The target was a DUF305 domain-containing protein from Betaproteobacteria.

Target sequence: MAPMHKGTAGPHDMKASMMMGMDGMQKMPMSGDTDKDFAMMMKLHHQQALNMAELELANGKSAEMKAMARQIIAAQKKEIAQFDKWLAKQK

Starting antibody Fv, numbered sequentially along each chain: VH: EVQLVESGGGLVQPGGSLRLSCAASFFTLRYYRMNWVRQAPGKGLEWVSWIGGLEGLIYYADSVKGRFTISRDNAKNSLSLQMNSLRDEDTAVYYCARQRLNIFIKYIDVWGQGTTVTVSS VL: DIQMTQSPSSVSASVGDRVTITCRASQGIFFFLAWYQQKPGKAPKFLIYAASYLQSGVPSRFSGSGSGTDFTLTISSLQPEDFATYYCLQQFSLLFTFGGGTKVEIK

All structures, gains, losses and ties described here were computed rather than measured.

The first mutant carried VL Phe32Leu in CDR-L1, where the phenylalanine lay against target Leu44. It scored level with the starting design, which remained the working design. Leucine only grazed Leu44, suggesting that this contact contributed little.

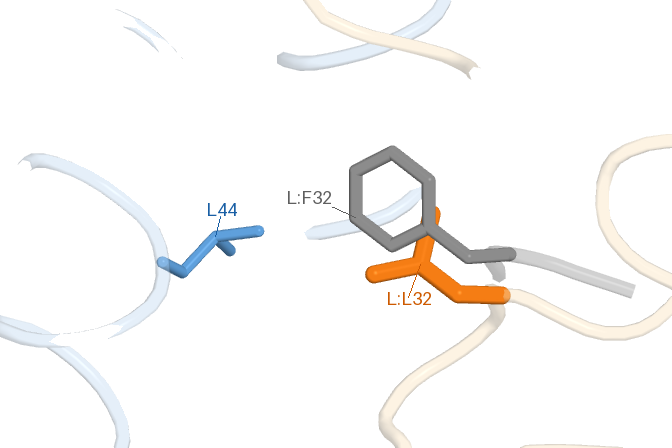
VL Phe32Leu beside target Leu44, with the old side chain in gray, the new one in orange and target residues in blue. In every panel, a dashed line is a polar contact in that particular model; the text counts only contacts that most of the models share.

In VH Ile105Asn/VL Tyr53Arg, both original residues touched target Met20, and the CDR-H3 isoleucine also met Ser17. The pair was computed to be unfavorable and was dropped. The mutant could not be placed reliably on the target, so the loss of nonpolar cover for Met20 was only a possible explanation.

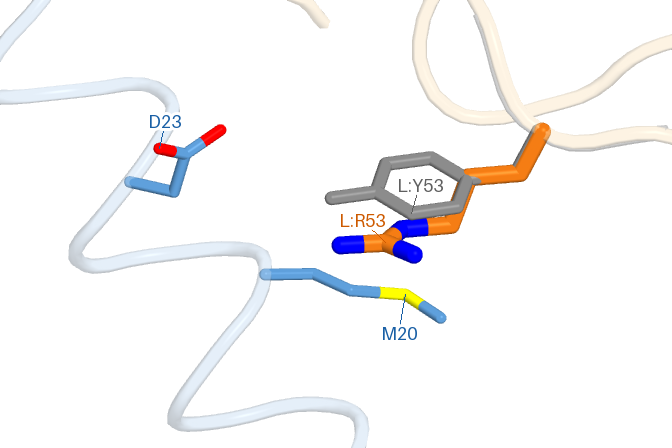
VL Tyr53Arg, overlaid on the working design's pose, near target Met20 and Asp23.

VH Leu101Ser/VL Phe30Ile replaced a CDR-H3 leucine that contacted target Asn51, Glu54 and Leu55, and a CDR-L1 ring nestled among target Met28, Met40, Met41 and Leu44. This mutant was predicted to bind more weakly and was set aside. Its binding geometry was uncertain. Smaller side chains may have left either patch underfilled.

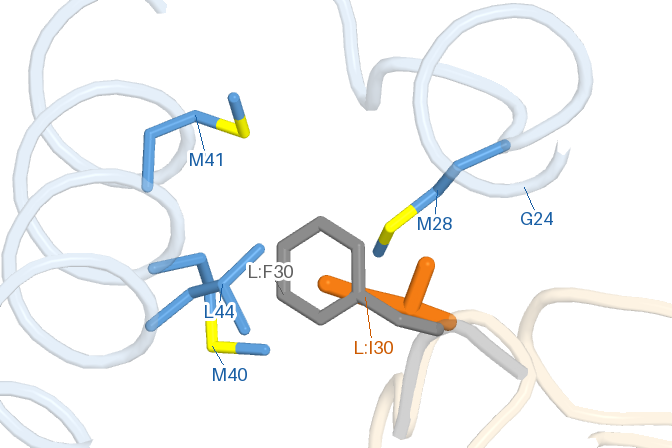
VL Phe30Ile, superimposed on the working design's pose, with target Gly24, Met28, Met40, Met41 and Leu44.

VH Gly53Val added a side chain in CDR-H2, where glycine made a backbone hydrogen bond to target Glu54. The predicted effect was large and positive, and the mutant became the working design. Valine kept the bond and also packed against Glu54, as VH Leu57 now did. VH Leu54 lost contact with target Ala58, and VH Glu55 lost its salt bridge to target Arg70. A closer fit around Glu54, perhaps helped by a less flexible loop, probably outweighed those losses.

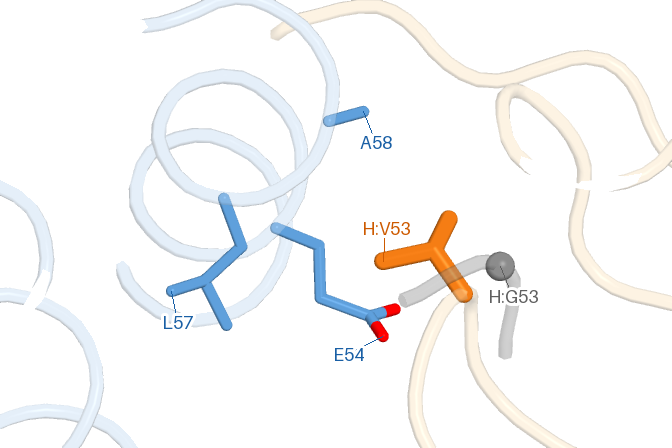
VH Gly53Val with target Glu54, Leu57 and Ala58.

Next door, VH Leu54Tyr changed a residue that rested on target Leu57. Predicted binding was essentially unchanged, so leucine stayed. Tyrosine reached target Arg70 and Ile73 as well as Leu57, a reminder that broader contact need not improve a design.

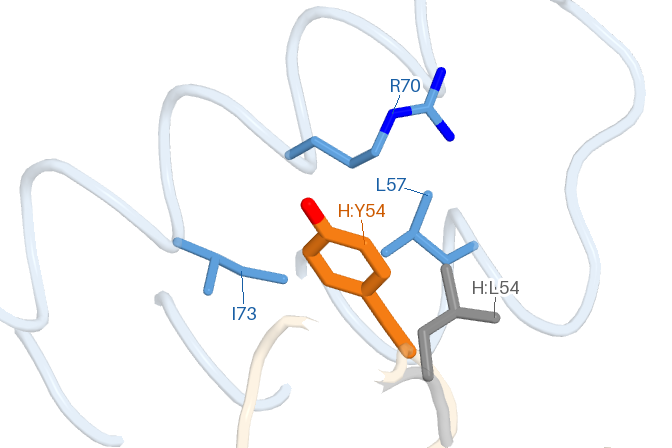
VH Leu54Tyr with target Leu57, Arg70 and Ile73.

VL Tyr49Asp/Tyr53Arg altered a framework tyrosine with no persistent target contact and the CDR-L2 tyrosine on target Met20. It scored below the working design and was not kept. Arginine still touched Met20, but VH Lys106 lost its hydrogen bond to target Gln47, VH Tyr31 left target Asn59, and VH Arg30 came near the similarly charged target Lys66. Both mutants containing VL Tyr53Arg had now fared poorly, hinting that Met20 was better matched by a ring, although that substitution was never tested alone.

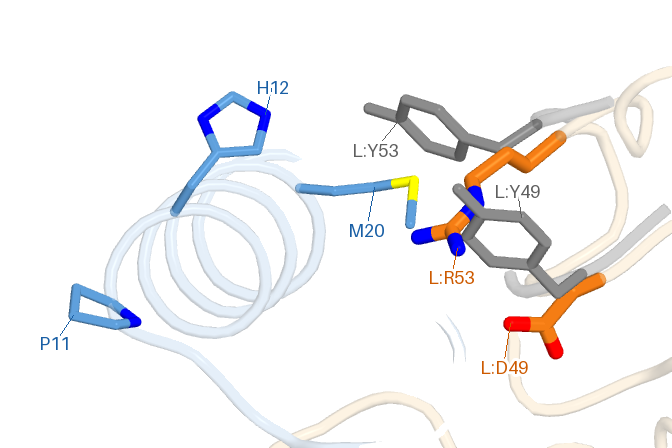
VL Tyr49Asp/Tyr53Arg with target Pro11, His12 and Met20.

VH Tyr31Lys/Arg100Lys exchanged a CDR-H1 tyrosine lying on target Ala58 and Asn59 and a CDR-H3 arginine that brushed target Ala9. The computed effect was neutral, and neither substitution was adopted. VH Lys31 retained only Ala58, while VH Lys100 stayed peripheral. New CDR-H2 contacts with target Glu54, Leu57 and Ile73 may have offset the loss of the bond between VH Lys106 and target Gln47.

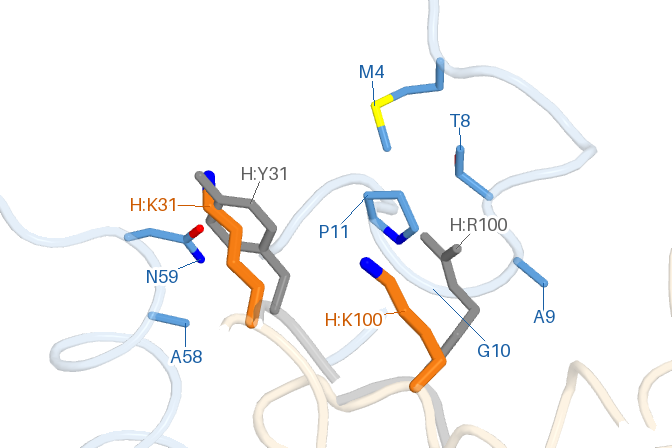
VH Tyr31Lys/Arg100Lys with target residues including Ala9, Ala58 and Asn59.

In VH Tyr59Phe/Asn102Met, the original CDR-H2 tyrosine skimmed target Lys77, and the CDR-H3 asparagine hydrogen-bonded to target Ser17. The mutant scored about the same as the working design, which was retained. Phenylalanine settled against Lys77, while methionine touched Ser17 and made a backbone hydrogen bond to target Asn51. Losses may have balanced these gains, including the Ser17 bond, the backbone bond from VH Gly56 to Lys77, and the contact of VL Phe30 with target Met41.

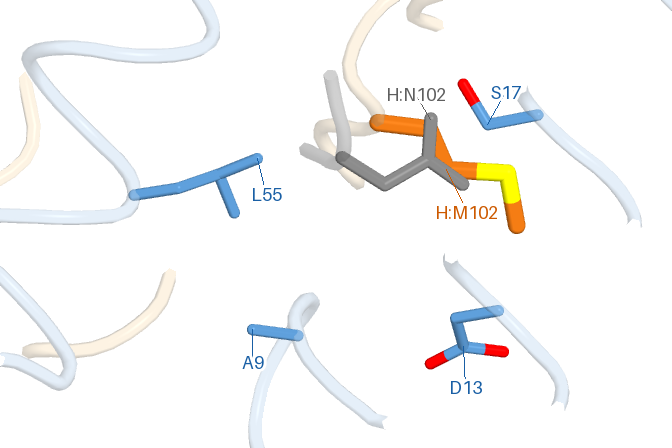
VH Asn102Met with target Ala9, Asp13, Ser17 and Leu55.

VH Tyr59Gln changed the same tyrosine at the edge of target Lys77. It was predicted to weaken binding greatly and was discarded. Glutamine also made little contact, and the backbone bond to Lys77 shifted from VH Gly56 to VH Ile58. The contacts did not explain so large an effect. Since phenylalanine had been tolerated in the preceding pair, an aromatic ring here may have supported the antibody's own structure.

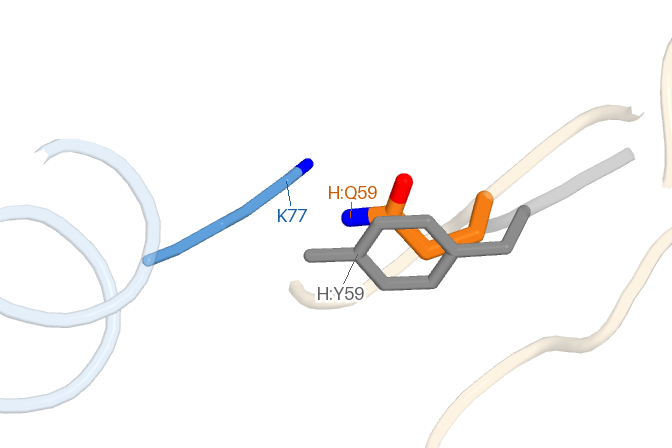
VH Tyr59Gln beside target Lys77.

VH Lys106His/VL Phe32Tyr replaced the CDR-H3 lysine bonded to target Gln47 and the ring on target Leu44. The pair was computed to be favorable and entered the working design. Histidine hydrogen-bonded to target Asn51, tyrosine kept Leu44 while bonding to target Gln48, and VL Phe31 gained contact with target Met20. Tyrosine's hydroxyl offered a polar interaction that neither phenylalanine nor leucine could make, but either substitution could have supplied the benefit.

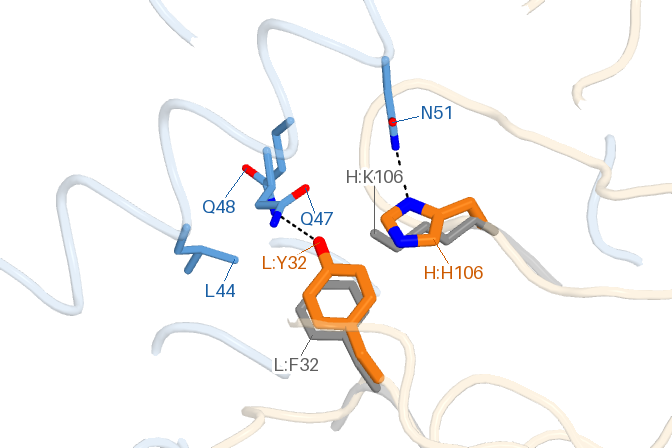
VH Lys106His/VL Phe32Tyr with target Leu44, Gln47, Gln48 and Asn51.

VH Leu101Arg/VL Phe92Glu involved both CDR3 loops. The leucine touched target Asn51 and Leu55, while the phenylalanine covered target Met40, Lys43 and Leu44 and bonded through its backbone to Gln47. The mutant scored far below the working design and was abandoned. No dependable model of its complex emerged. Burying charge at either site could have been costly, since charged groups give up their surrounding water reluctantly.

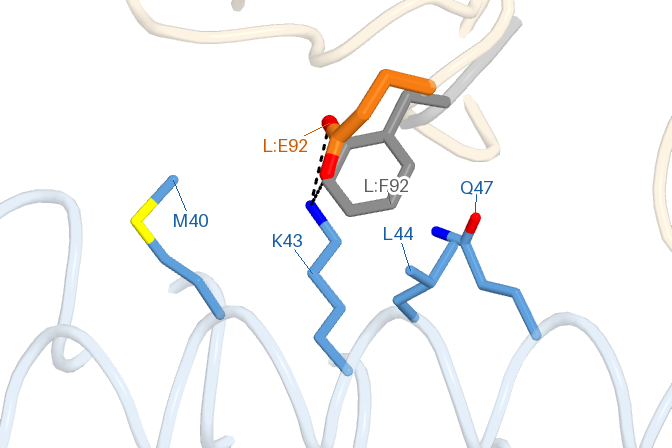
VL Phe92Glu with target Met40, Lys43, Leu44 and Gln47.

In VH Ile103Phe/VL Phe31Asn, the original CDR-H3 isoleucine contacted target Met14, and the CDR-L1 phenylalanine lay over target Met20, Gly21 and Gly24. The mutant was predicted to bind more tightly and became the working design. VH Phe103 spanned target Met14, Met52 and Leu55, while VL Asn31 kept Gly24 and hydrogen-bonded to the backbone of Met20. Nearby, VH Phe104 traded Gly21 for Met52, and VL Ser67 bonded to the backbone of Gly24. The larger ring plausibly filled a hydrophobic patch, and the amide may have suited backbone left accessible by the glycines, though their contributions were not separated.

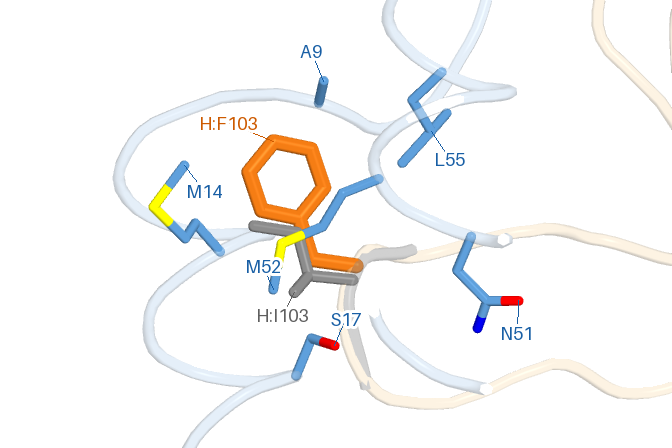
VH Ile103Phe with target residues including Met14, Met52 and Leu55.

VL Ser52Arg lengthened a CDR-L2 residue that scarcely reached target Asp23. The predicted effect was negligible, and serine stayed. Arginine formed a salt bridge with Asp23 but also approached target Lys27, so attraction and repulsion may have canceled.

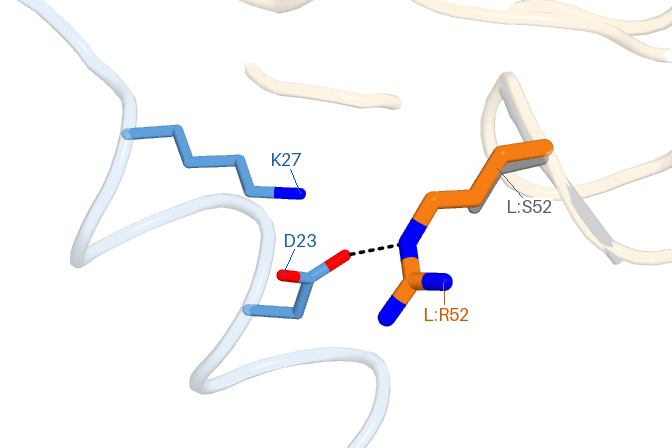
VL Ser52Arg with target Asp23 and Lys27.

VH Leu57Arg replaced a CDR-H2 leucine seated against target Leu50, Glu54, Ile73 and Lys77. It was predicted to weaken binding and was not carried forward. Arginine made a salt bridge to Glu54 and kept Ile73, but gave up Leu50 and Lys77. VH Gly56 also lost its bond to Lys77, and VL Leu94 left target Ile80. The new charge pair apparently could not repay the lost packing.

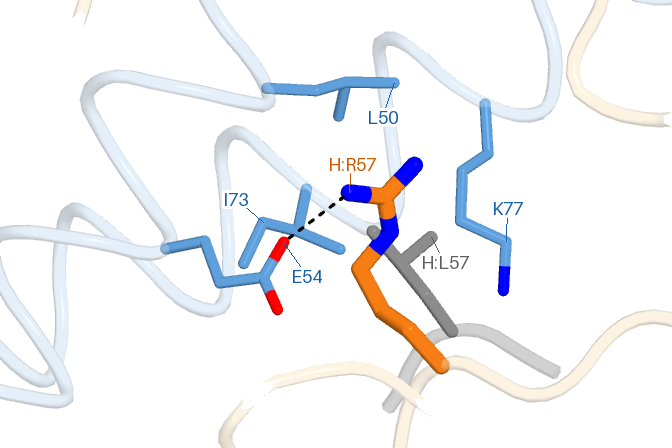
VH Leu57Arg with target Leu50, Glu54, Ile73 and Lys77.

VH Phe27Tyr added a hydroxyl to a CDR-H1 ring in glancing contact with target Met4 and His5. It scored on a par with the working design and was not adopted. Tyrosine found no lasting partner, consistent with a position on the fringe of the interface.

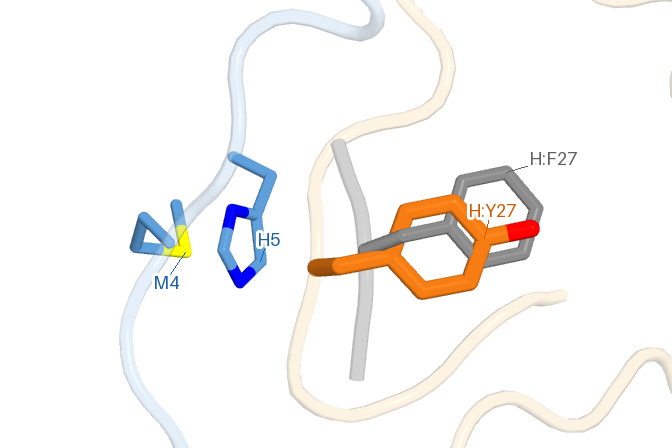
VH Phe27Tyr with target Met4 and His5.

VH Phe26Met changed the adjacent ring, which lightly touched target His5. It was computed to be neutral, leaving the working design as it was. Methionine made no stable target contact, so this position probably mattered little to the interface.

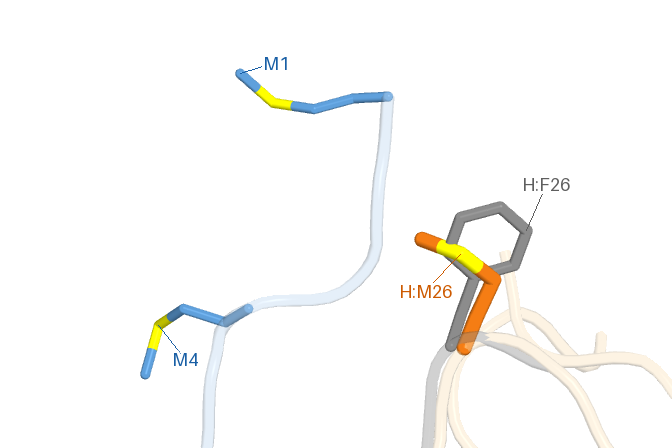
VH Phe26Met with target Met1 and Met4.

VH Val53Lys/Ile105His replaced the valine on target Glu54 and the isoleucine on target Met20. The predicted effect was negative, and the pair was dropped. Both new residues preserved those contacts, with lysine adding target Ala58 and histidine a backbone hydrogen bond to target Asn51, so the contacts offered no clear explanation. Lysine formed no salt bridge with Glu54, and partly burying either polar side chain may have carried a cost.

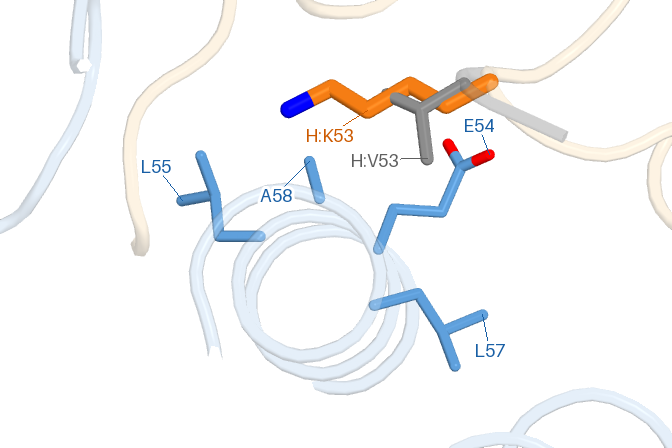
VH Val53Lys with target Glu54, Leu55, Leu57 and Ala58.

The best design overall combined VH Gly53Val/Ile103Phe/Lys106His with VL Phe31Asn/Phe32Tyr. It scored far above the starting design, and its interface was predicted with confidence.

Final sequence: VH: EVQLVESGGGLVQPGGSLRLSCAASFFTLRYYRMNWVRQAPGKGLEWVSWIGVLEGLIYYADSVKGRFTISRDNAKNSLSLQMNSLRDEDTAVYYCARQRLNFFIHYIDVWGQGTTVTVSS VL: DIQMTQSPSSVSASVGDRVTITCRASQGIFNYLAWYQQKPGKAPKFLIYAASYLQSGVPSRFSGSGSGTDFTLTISSLQPEDFATYYCLQQFSLLFTFGGGTKVEIK

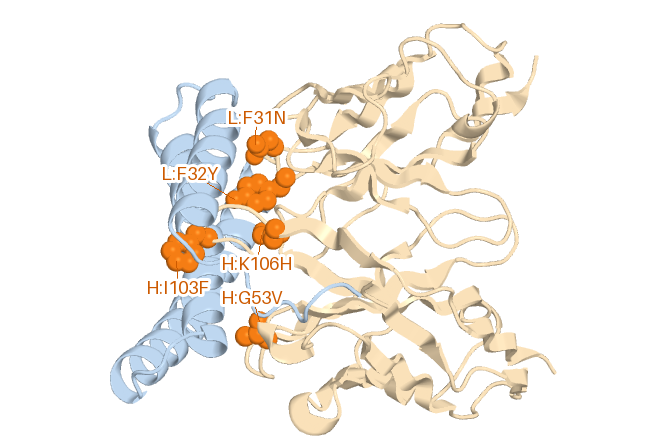
The final complex, with the target in pale blue, the antibody in pale orange and side chains that differ from the start as orange spheres.

Taken together, the predictions favored hydrophobic side chains against this target's methionine-rich helices. VH Phe103 and Phe104 covered the region around target Met14, Met18 and Met52, with VH Leu101 beside them on target Leu55. VL Phe30 and Phe92 shared target Met40 and Leu44, while VH Ile105 and VL Tyr53 shielded target Met20. In CDR-H2, the preference was for aliphatic residues at VH 53 and 57, even beside the acidic target Glu54, and for an aromatic ring at VH 59. Valine at VH 53 was the only gain traceable to a single substitution.

Polar residues were favored where they had a definite partner: VH His106 with target Asn51, VL Tyr32 with target Gln48, and VL Asn31 with the backbone of target Met20, alongside the retained salt bridge from VH Arg33 to target Glu54. The predictions argued against putting charged or small polar residues at the main hydrophobic positions, although much of that evidence came from paired substitutions. They offered little reward for changing the fringe of CDR-H1 or for adding a salt bridge next to a like charge.